Interviewer: The target is Cupin 2 conserved barrel domain protein: MSIYKVGKADKNGYINVFEGIKRKTLVYGDKTLLTEFILSKDKILPAHKHPEEQTGYLVSGHIMLTIEGEVHDMEPGDSWSIPGDAEHGAEIREDSVALEVFSPVREDYIV

The starting minibinder is: SDEEDNRNLAKLLRDISSKTLRVLLAKYQRELKAKGGKSDKLKMKIKLVKEQLQRNKEEEERRNQ

In silico complex, binder last:
């Protein structure tokens, strides 16, 4: 018998991280945490870093993802894996939705 | 709410290097000047960035001991 969780989509729980950048923790287990980011056109998420590894996927939109100073043009369907403590940021070219998985679980993202 | 937004900004700033924080500070200061010094939101953003820069400086001094 296993303990599992299911997250259901709704409009609640979004947090403003920075101007035009919203985040919601969708679901998490012991080792991974899944988030959704809502990214407004023409906004910039400043370069930042954290110890947790981050694996992402662009659901829709268009972003210029910078990882350790290298710029990557991301379109829907593209993905990335950013090691722990690697500096990263983004320029949002169009209204975008991205999914991000963190491992280990980001405890500051748990309500 | 503005209070919630400020808390969330403060959390993000903890993950930002001093170099990037100084760029952000300069951006906010230019924006405040463009508004004639009259924006409580920008004044608070500037305060939060300055506080984080001070915390980073103190942390660096501890590591160098």

All structures and binding effects discussed here are computed predictions, not laboratory measurements.

Is the binder variant D15N/Y28E something I'd regret ordering?

Designer: Probably; predicted binding gets far worse. In the starting design, our template, D15 forms a salt bridge with target R106 and a backbone hydrogen bond with target K49, while Y28 grazes target F18. The variant has no reliable placement. Losing the bridge may matter, but the two edits can't be separated.

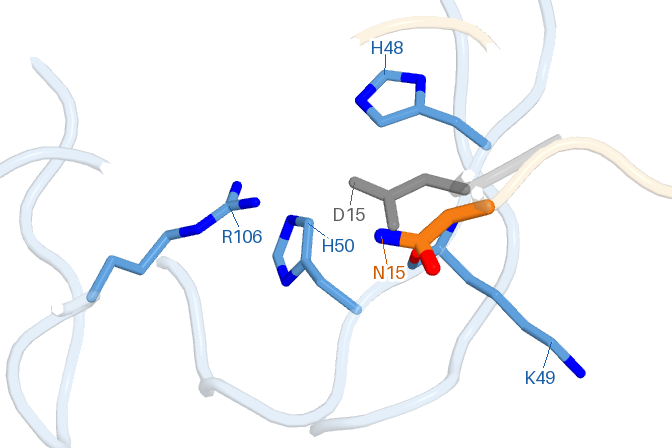
Binder edit D15N overlaid on the template's pose, with the old side chain gray, the new one orange, and target residues including K49 and R106 blue. These views use one predicted model apiece and draw its polar contacts as dashes; the text goes by what most predictions agree on, which may be fewer bonds.

Interviewer: Could D5V/L9M cost the binder some of its grip?

Designer: Yes, the predicted grip loosens sharply. On the binder's first helix, D5 hydrogen-bonds to target N16 and L9 rests against target F18. Valine can't make that bond, and methionine is more flexible than leucine. Either could explain why no convincing pose emerges.

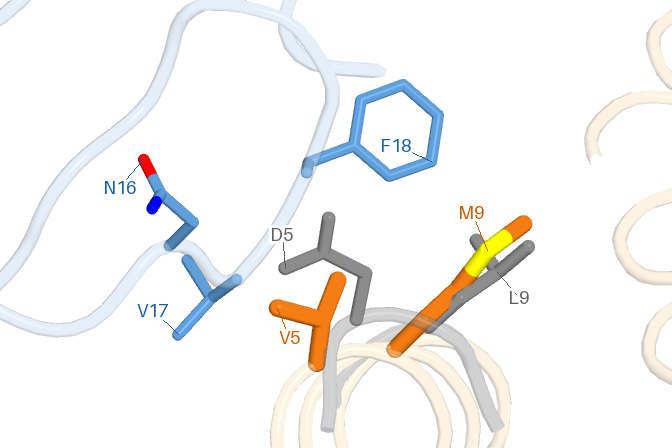
Binder edits D5V/L9M beside target N16, V17 and F18.

Interviewer: Does L12N compromise recognition of the target?

Designer: Yes, predicted recognition suffers badly. L12, on the first helix, nestles against target F18 and H48, and the variant can't be placed with confidence. A small polar amide is probably a poor partner for those rings.

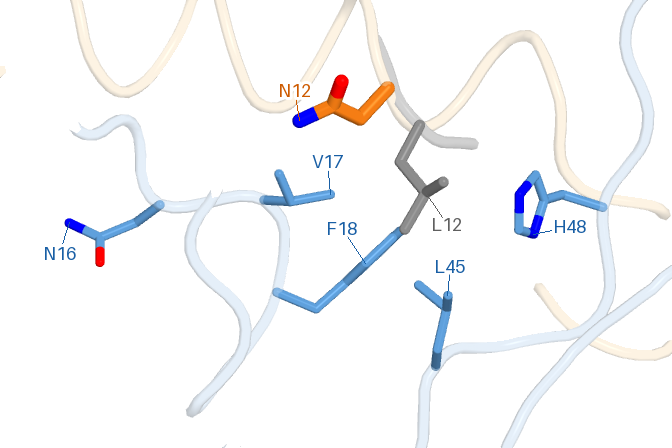
Binder edit L12N near target F18, L45 and H48.

Interviewer: Does N8G weaken or strengthen the association?

Designer: It weakens it in the prediction, leaving the pose uncertain. Binder N8 hydrogen-bonds to the backbone of target N16. Glycine has no side chain to offer and may also destabilize the first helix.

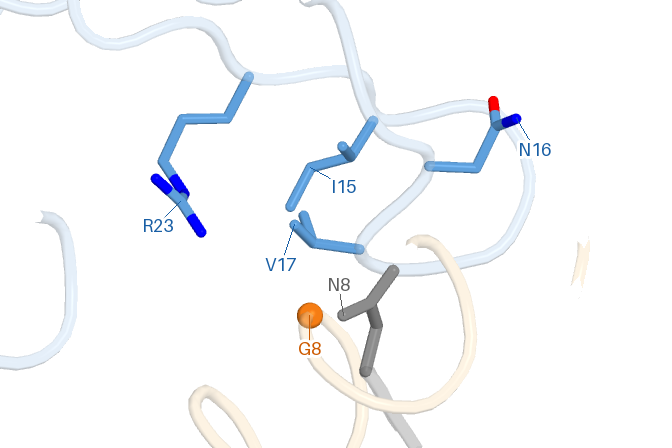
Binder edit N8G near target I15, N16 and R23.

Interviewer: Would I regret ordering S17V?

Designer: Probably; expected binding falls steeply, with no dependable pose. S17 sits in a binder loop and only brushes target E87, so the contacts don't explain the loss. Perhaps branched valine distorts the turn.

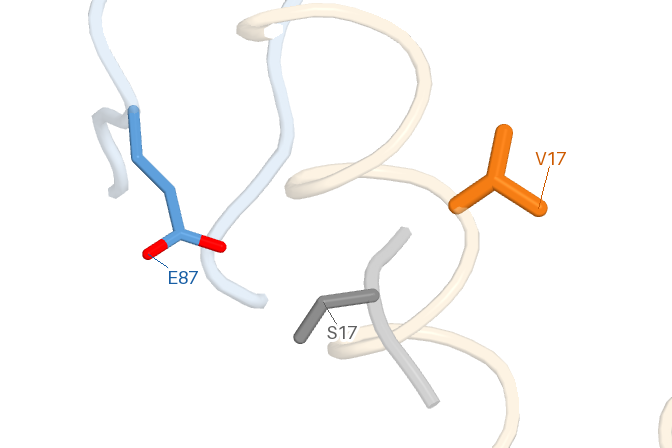
Binder edit S17V overlaid on the template's pose, near target E87.

Interviewer: Could D5T loosen the binder's grip?

Designer: Yes, the modelled grip is far looser, and the binder finds no settled position. Threonine can form hydrogen bonds, but it may lack the geometry or charge that suits aspartate to target N16.

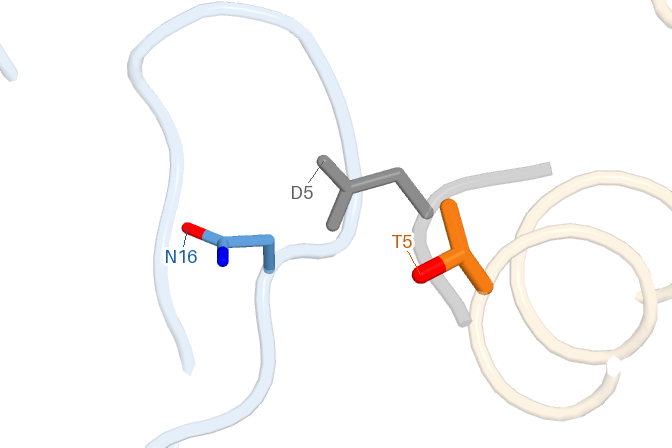
Binder edit D5T beside target N16.

Interviewer: Does D5Q compromise recognition?

Designer: Yes, predicted recognition declines. No trustworthy pose shows whether the bond to target N16 survives. Glutamine is longer and neutral, which suggests that polarity alone isn't enough here.

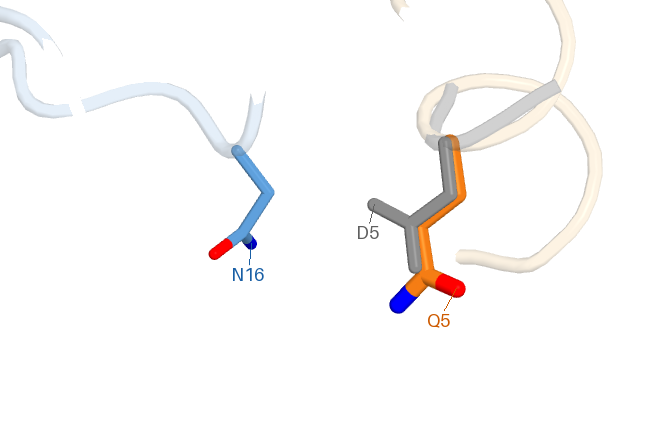
Binder edit D5Q beside target N16.

Interviewer: Does D15F/T20M weaken or strengthen the association?

Designer: It greatly weakens the computed association, and the placement becomes unclear. Phenylalanine can't replace the salt bridge from binder D15 to target R106. Binder T20, on the second helix, only skims target P46, A47 and E87, though methionine there could also contribute.

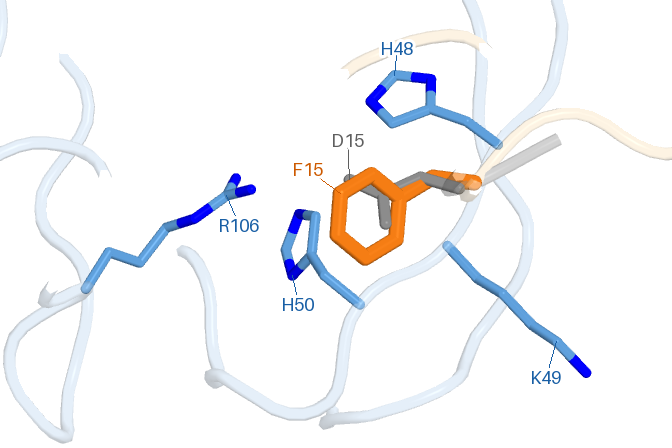
Binder edit D15F near target H48, K49 and R106.

Interviewer: Is L9V/T20I an order I'd regret?

Designer: Probably; predicted binding gets worse. Valine may be too short to reach target F18 as L9 does, while isoleucine adds bulk near target P46 and A47. With two edits and no firm pose, the cause stays open.

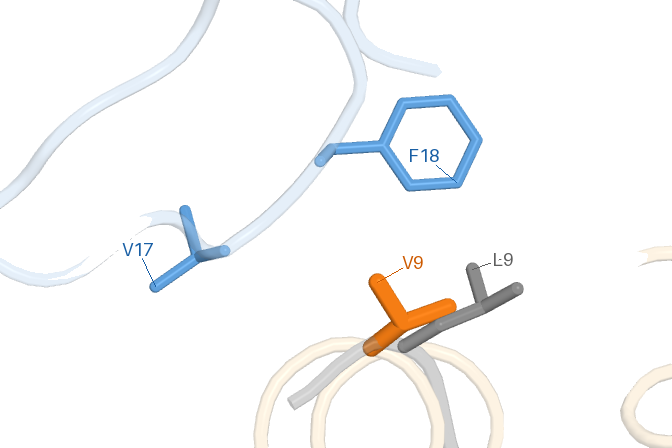
Binder edit L9V beside target V17 and F18.

Interviewer: Could N8E/T20V cost the binder some grip?

Designer: No, the predicted grip tightens. Binder position 8 trades its hydrogen bond to the target N16 backbone for packing against target I15 and a salt bridge with target R23. Binder V20 still skims target P46 and A47, but no longer E87. The new bridge plausibly helps, even with binder K11 now near the like-charged R23, but neither edit is isolated. Both enter the template.

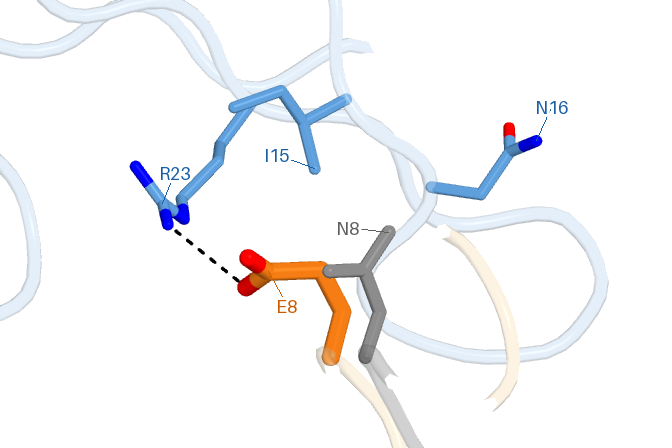
Binder edit N8E near target I15, N16 and R23.

Interviewer: Does D15Q compromise recognition?

Designer: No, predicted recognition improves, and Q15 joins the template. It keeps the backbone bond to target K49, gives up packing on that residue, and meets target R106 with a hydrogen bond in place of the salt bridge. On the third helix, binder K45 gains a salt bridge with target E19. Apparently R106 doesn't need a charged partner.

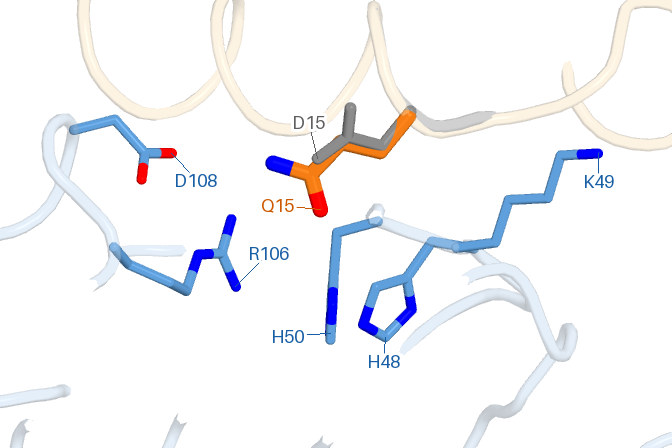
Binder edit D15Q near target H48, K49 and R106.

Interviewer: Does L9V alone weaken or strengthen the association?

Designer: It weakens the modelled association severely, leaving no credible pose. Binder L9 lies against target F18, and valine probably loses that reach while also being less comfortable in a helix.

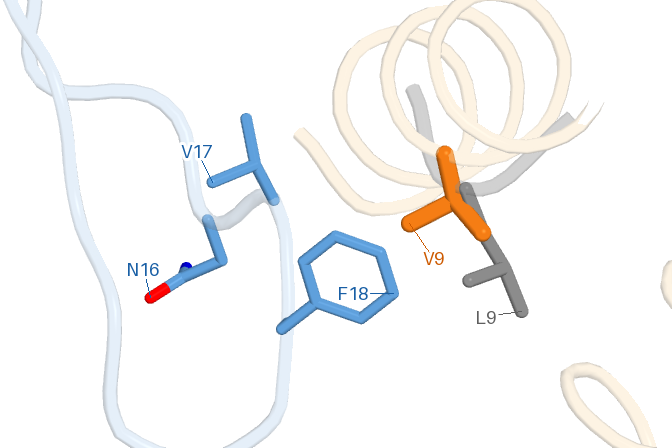
Binder edit L9V near target N16, V17 and F18.

Interviewer: Would I regret ordering Q15H?

Designer: Probably; predicted binding is much worse. Histidine keeps the backbone pairing with target K49 and adds another hydrogen bond to that backbone, but loses the one to target R106. I infer that the extra bond is no substitute for engaging the arginine.

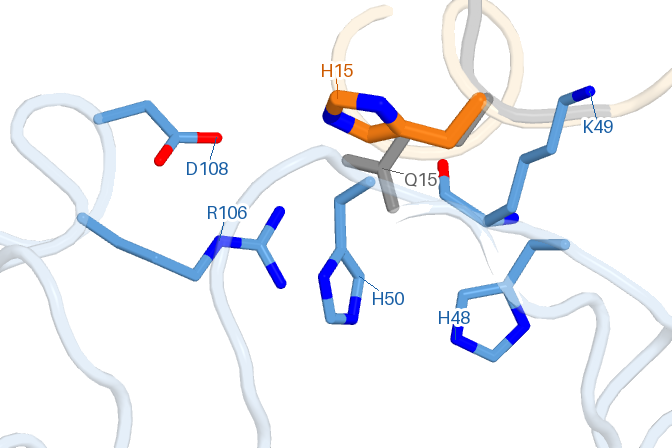
Binder edit Q15H near target H48, K49 and R106.

Interviewer: Could D5Q/K45N cost some grip?

Designer: Yes, the computed grip loosens. Binder D5 both hydrogen-bonds to and packs against target N16, whereas Q5 hardly meets it. Binder N45 loses lysine's bridge to target E19 and makes no lasting contact. D5Q was unfavorable by itself earlier, so K45N's share is uncertain.

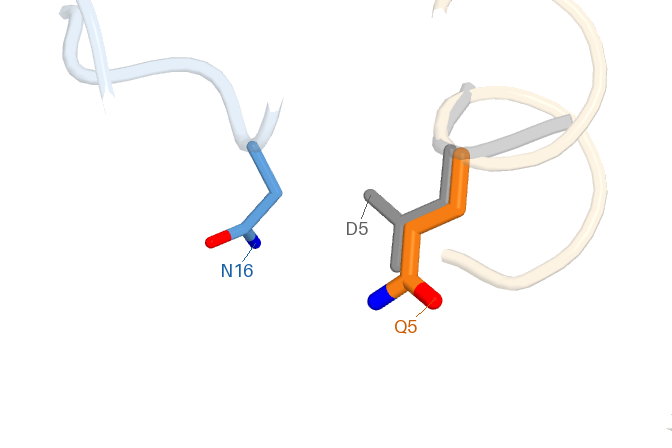
Binder edit D5Q beside target N16.

Interviewer: Does L12F compromise recognition?

Designer: No, recognition is predicted to improve, and F12 enters the template. Leucine contacts target F18 and H48; phenylalanine keeps both and adds target V17, L45 and P46. The larger ring seems to fill this mostly nonpolar patch better. Binder Q15 now leans on target H48 while binder I16 leaves it, and the close approach of binder K11 to target R23 disappears.

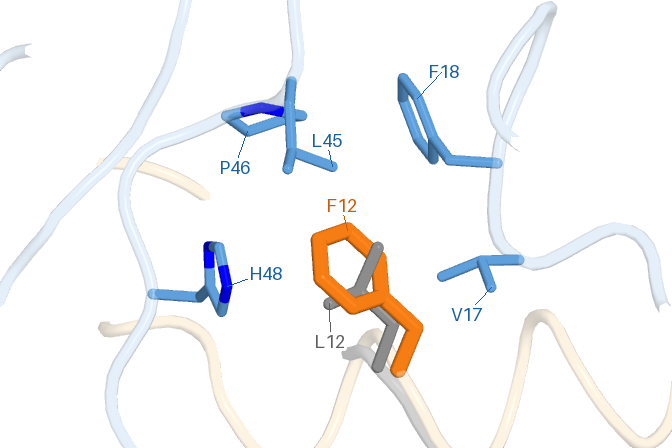
Binder edit L12F among target V17, F18, L45, P46 and H48.

Interviewer: Does E8P/Q15D weaken or strengthen the association?

Designer: It weakens the predicted association. P8 still touches target I15 but loses the bridge to target R23. D15 regains its bridge to target R106 and packs against target K49 instead of H48. Binder D5 also loses its bond to target N16, perhaps because proline disturbs the helix, though either edit could hurt.

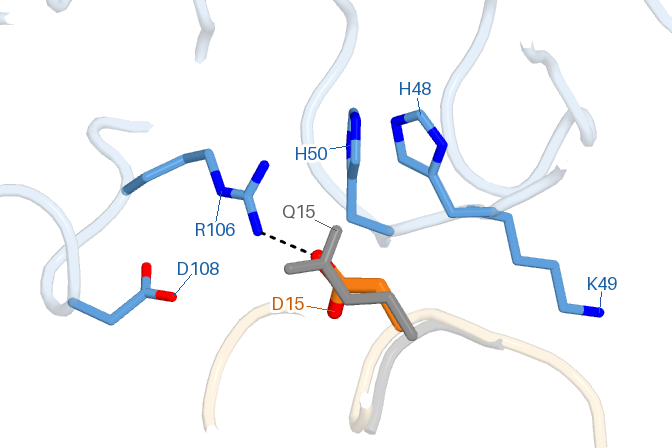
Binder edit Q15D near target H48, K49 and R106.

Interviewer: Is E4D/L24F something I'd regret ordering?

Designer: Probably; expected binding drops. On the first helix, D4 loses glutamate's faint contact with target I15. On the second, F24 keeps leucine's contact with target F18 and adds target P46, which binder I16 now also meets. Binder K11 gains a hydrogen bond to the target D108 backbone but again nears target R23. These mixed changes don't clearly explain the drop.

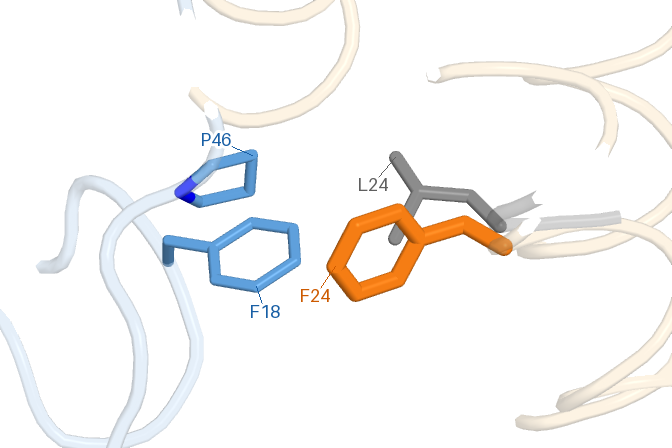
Binder edit L24F beside target F18 and P46.

Interviewer: Could E4Q/D5E cost the binder some grip?

Designer: Yes, the modelled grip loosens. Binder position 4 loses its light touch on target I15, and E5 keeps the hydrogen bond to target N16 but not the packing. The longer acid may fit less snugly, although the edits aren't separated.

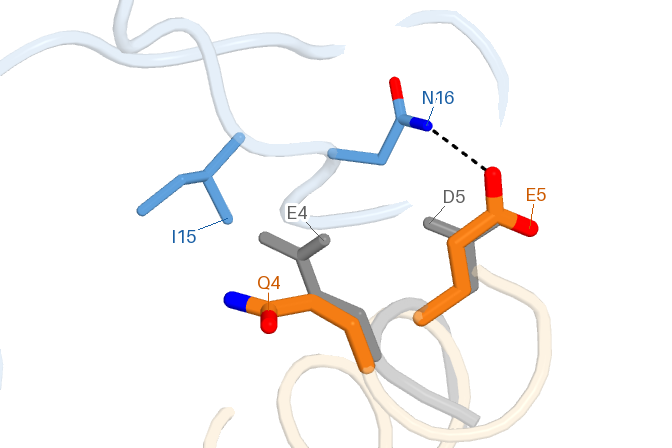
Binder edits E4Q/D5E beside target I15 and N16.

Interviewer: Which design comes out best overall?

Designer: The one carrying N8E/L12F/D15Q/T20V. It has a confidently modelled interface and is predicted to bind far better than the start. Its sequence is: SDEEDNRELAKFLRQISSKVLRVLLAKYQRELKAKGGKSDKLKMKIKLVKEQLQRNKEEEERRNQ

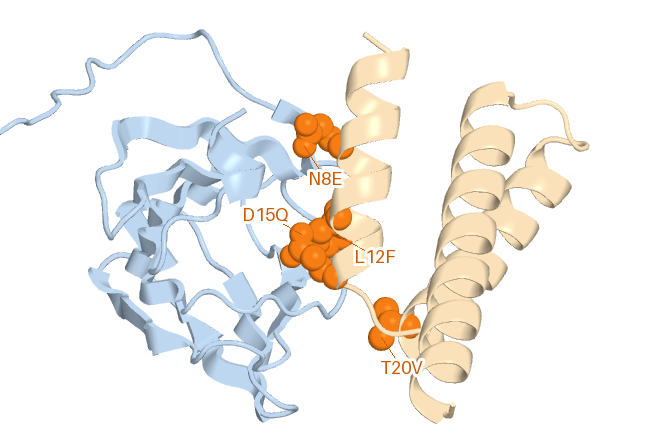
The final complex, with the target pale blue, the binder pale orange and side chains that differ from the start as orange spheres.

Interviewer: What does this target want from a binder?

Designer: The predictions favor a nonpolar center carried mainly by the first helix. Phenylalanine at binder position 12 spans target V17, F18, L45, P46 and H48, while binder leucines 9 and 24 also rest against F18.

Around that center, they favor closely matched polar side chains. Aspartate at binder position 5 suits target N16, and glutamine at 15 engages target H48, R106 and the K49 backbone. Glutamate at 8, which arrives together with valine at 20, meets target I15 and R23. Binder K27 and K45 both form salt bridges with target E19.

They disfavor asparagine at binder position 12, valine at 9 or 17, glycine at 8 and histidine at 15, along with every variant that replaces D5. Proline at 8 and phenylalanine at 24 are suspect too, though each appears only alongside another edit.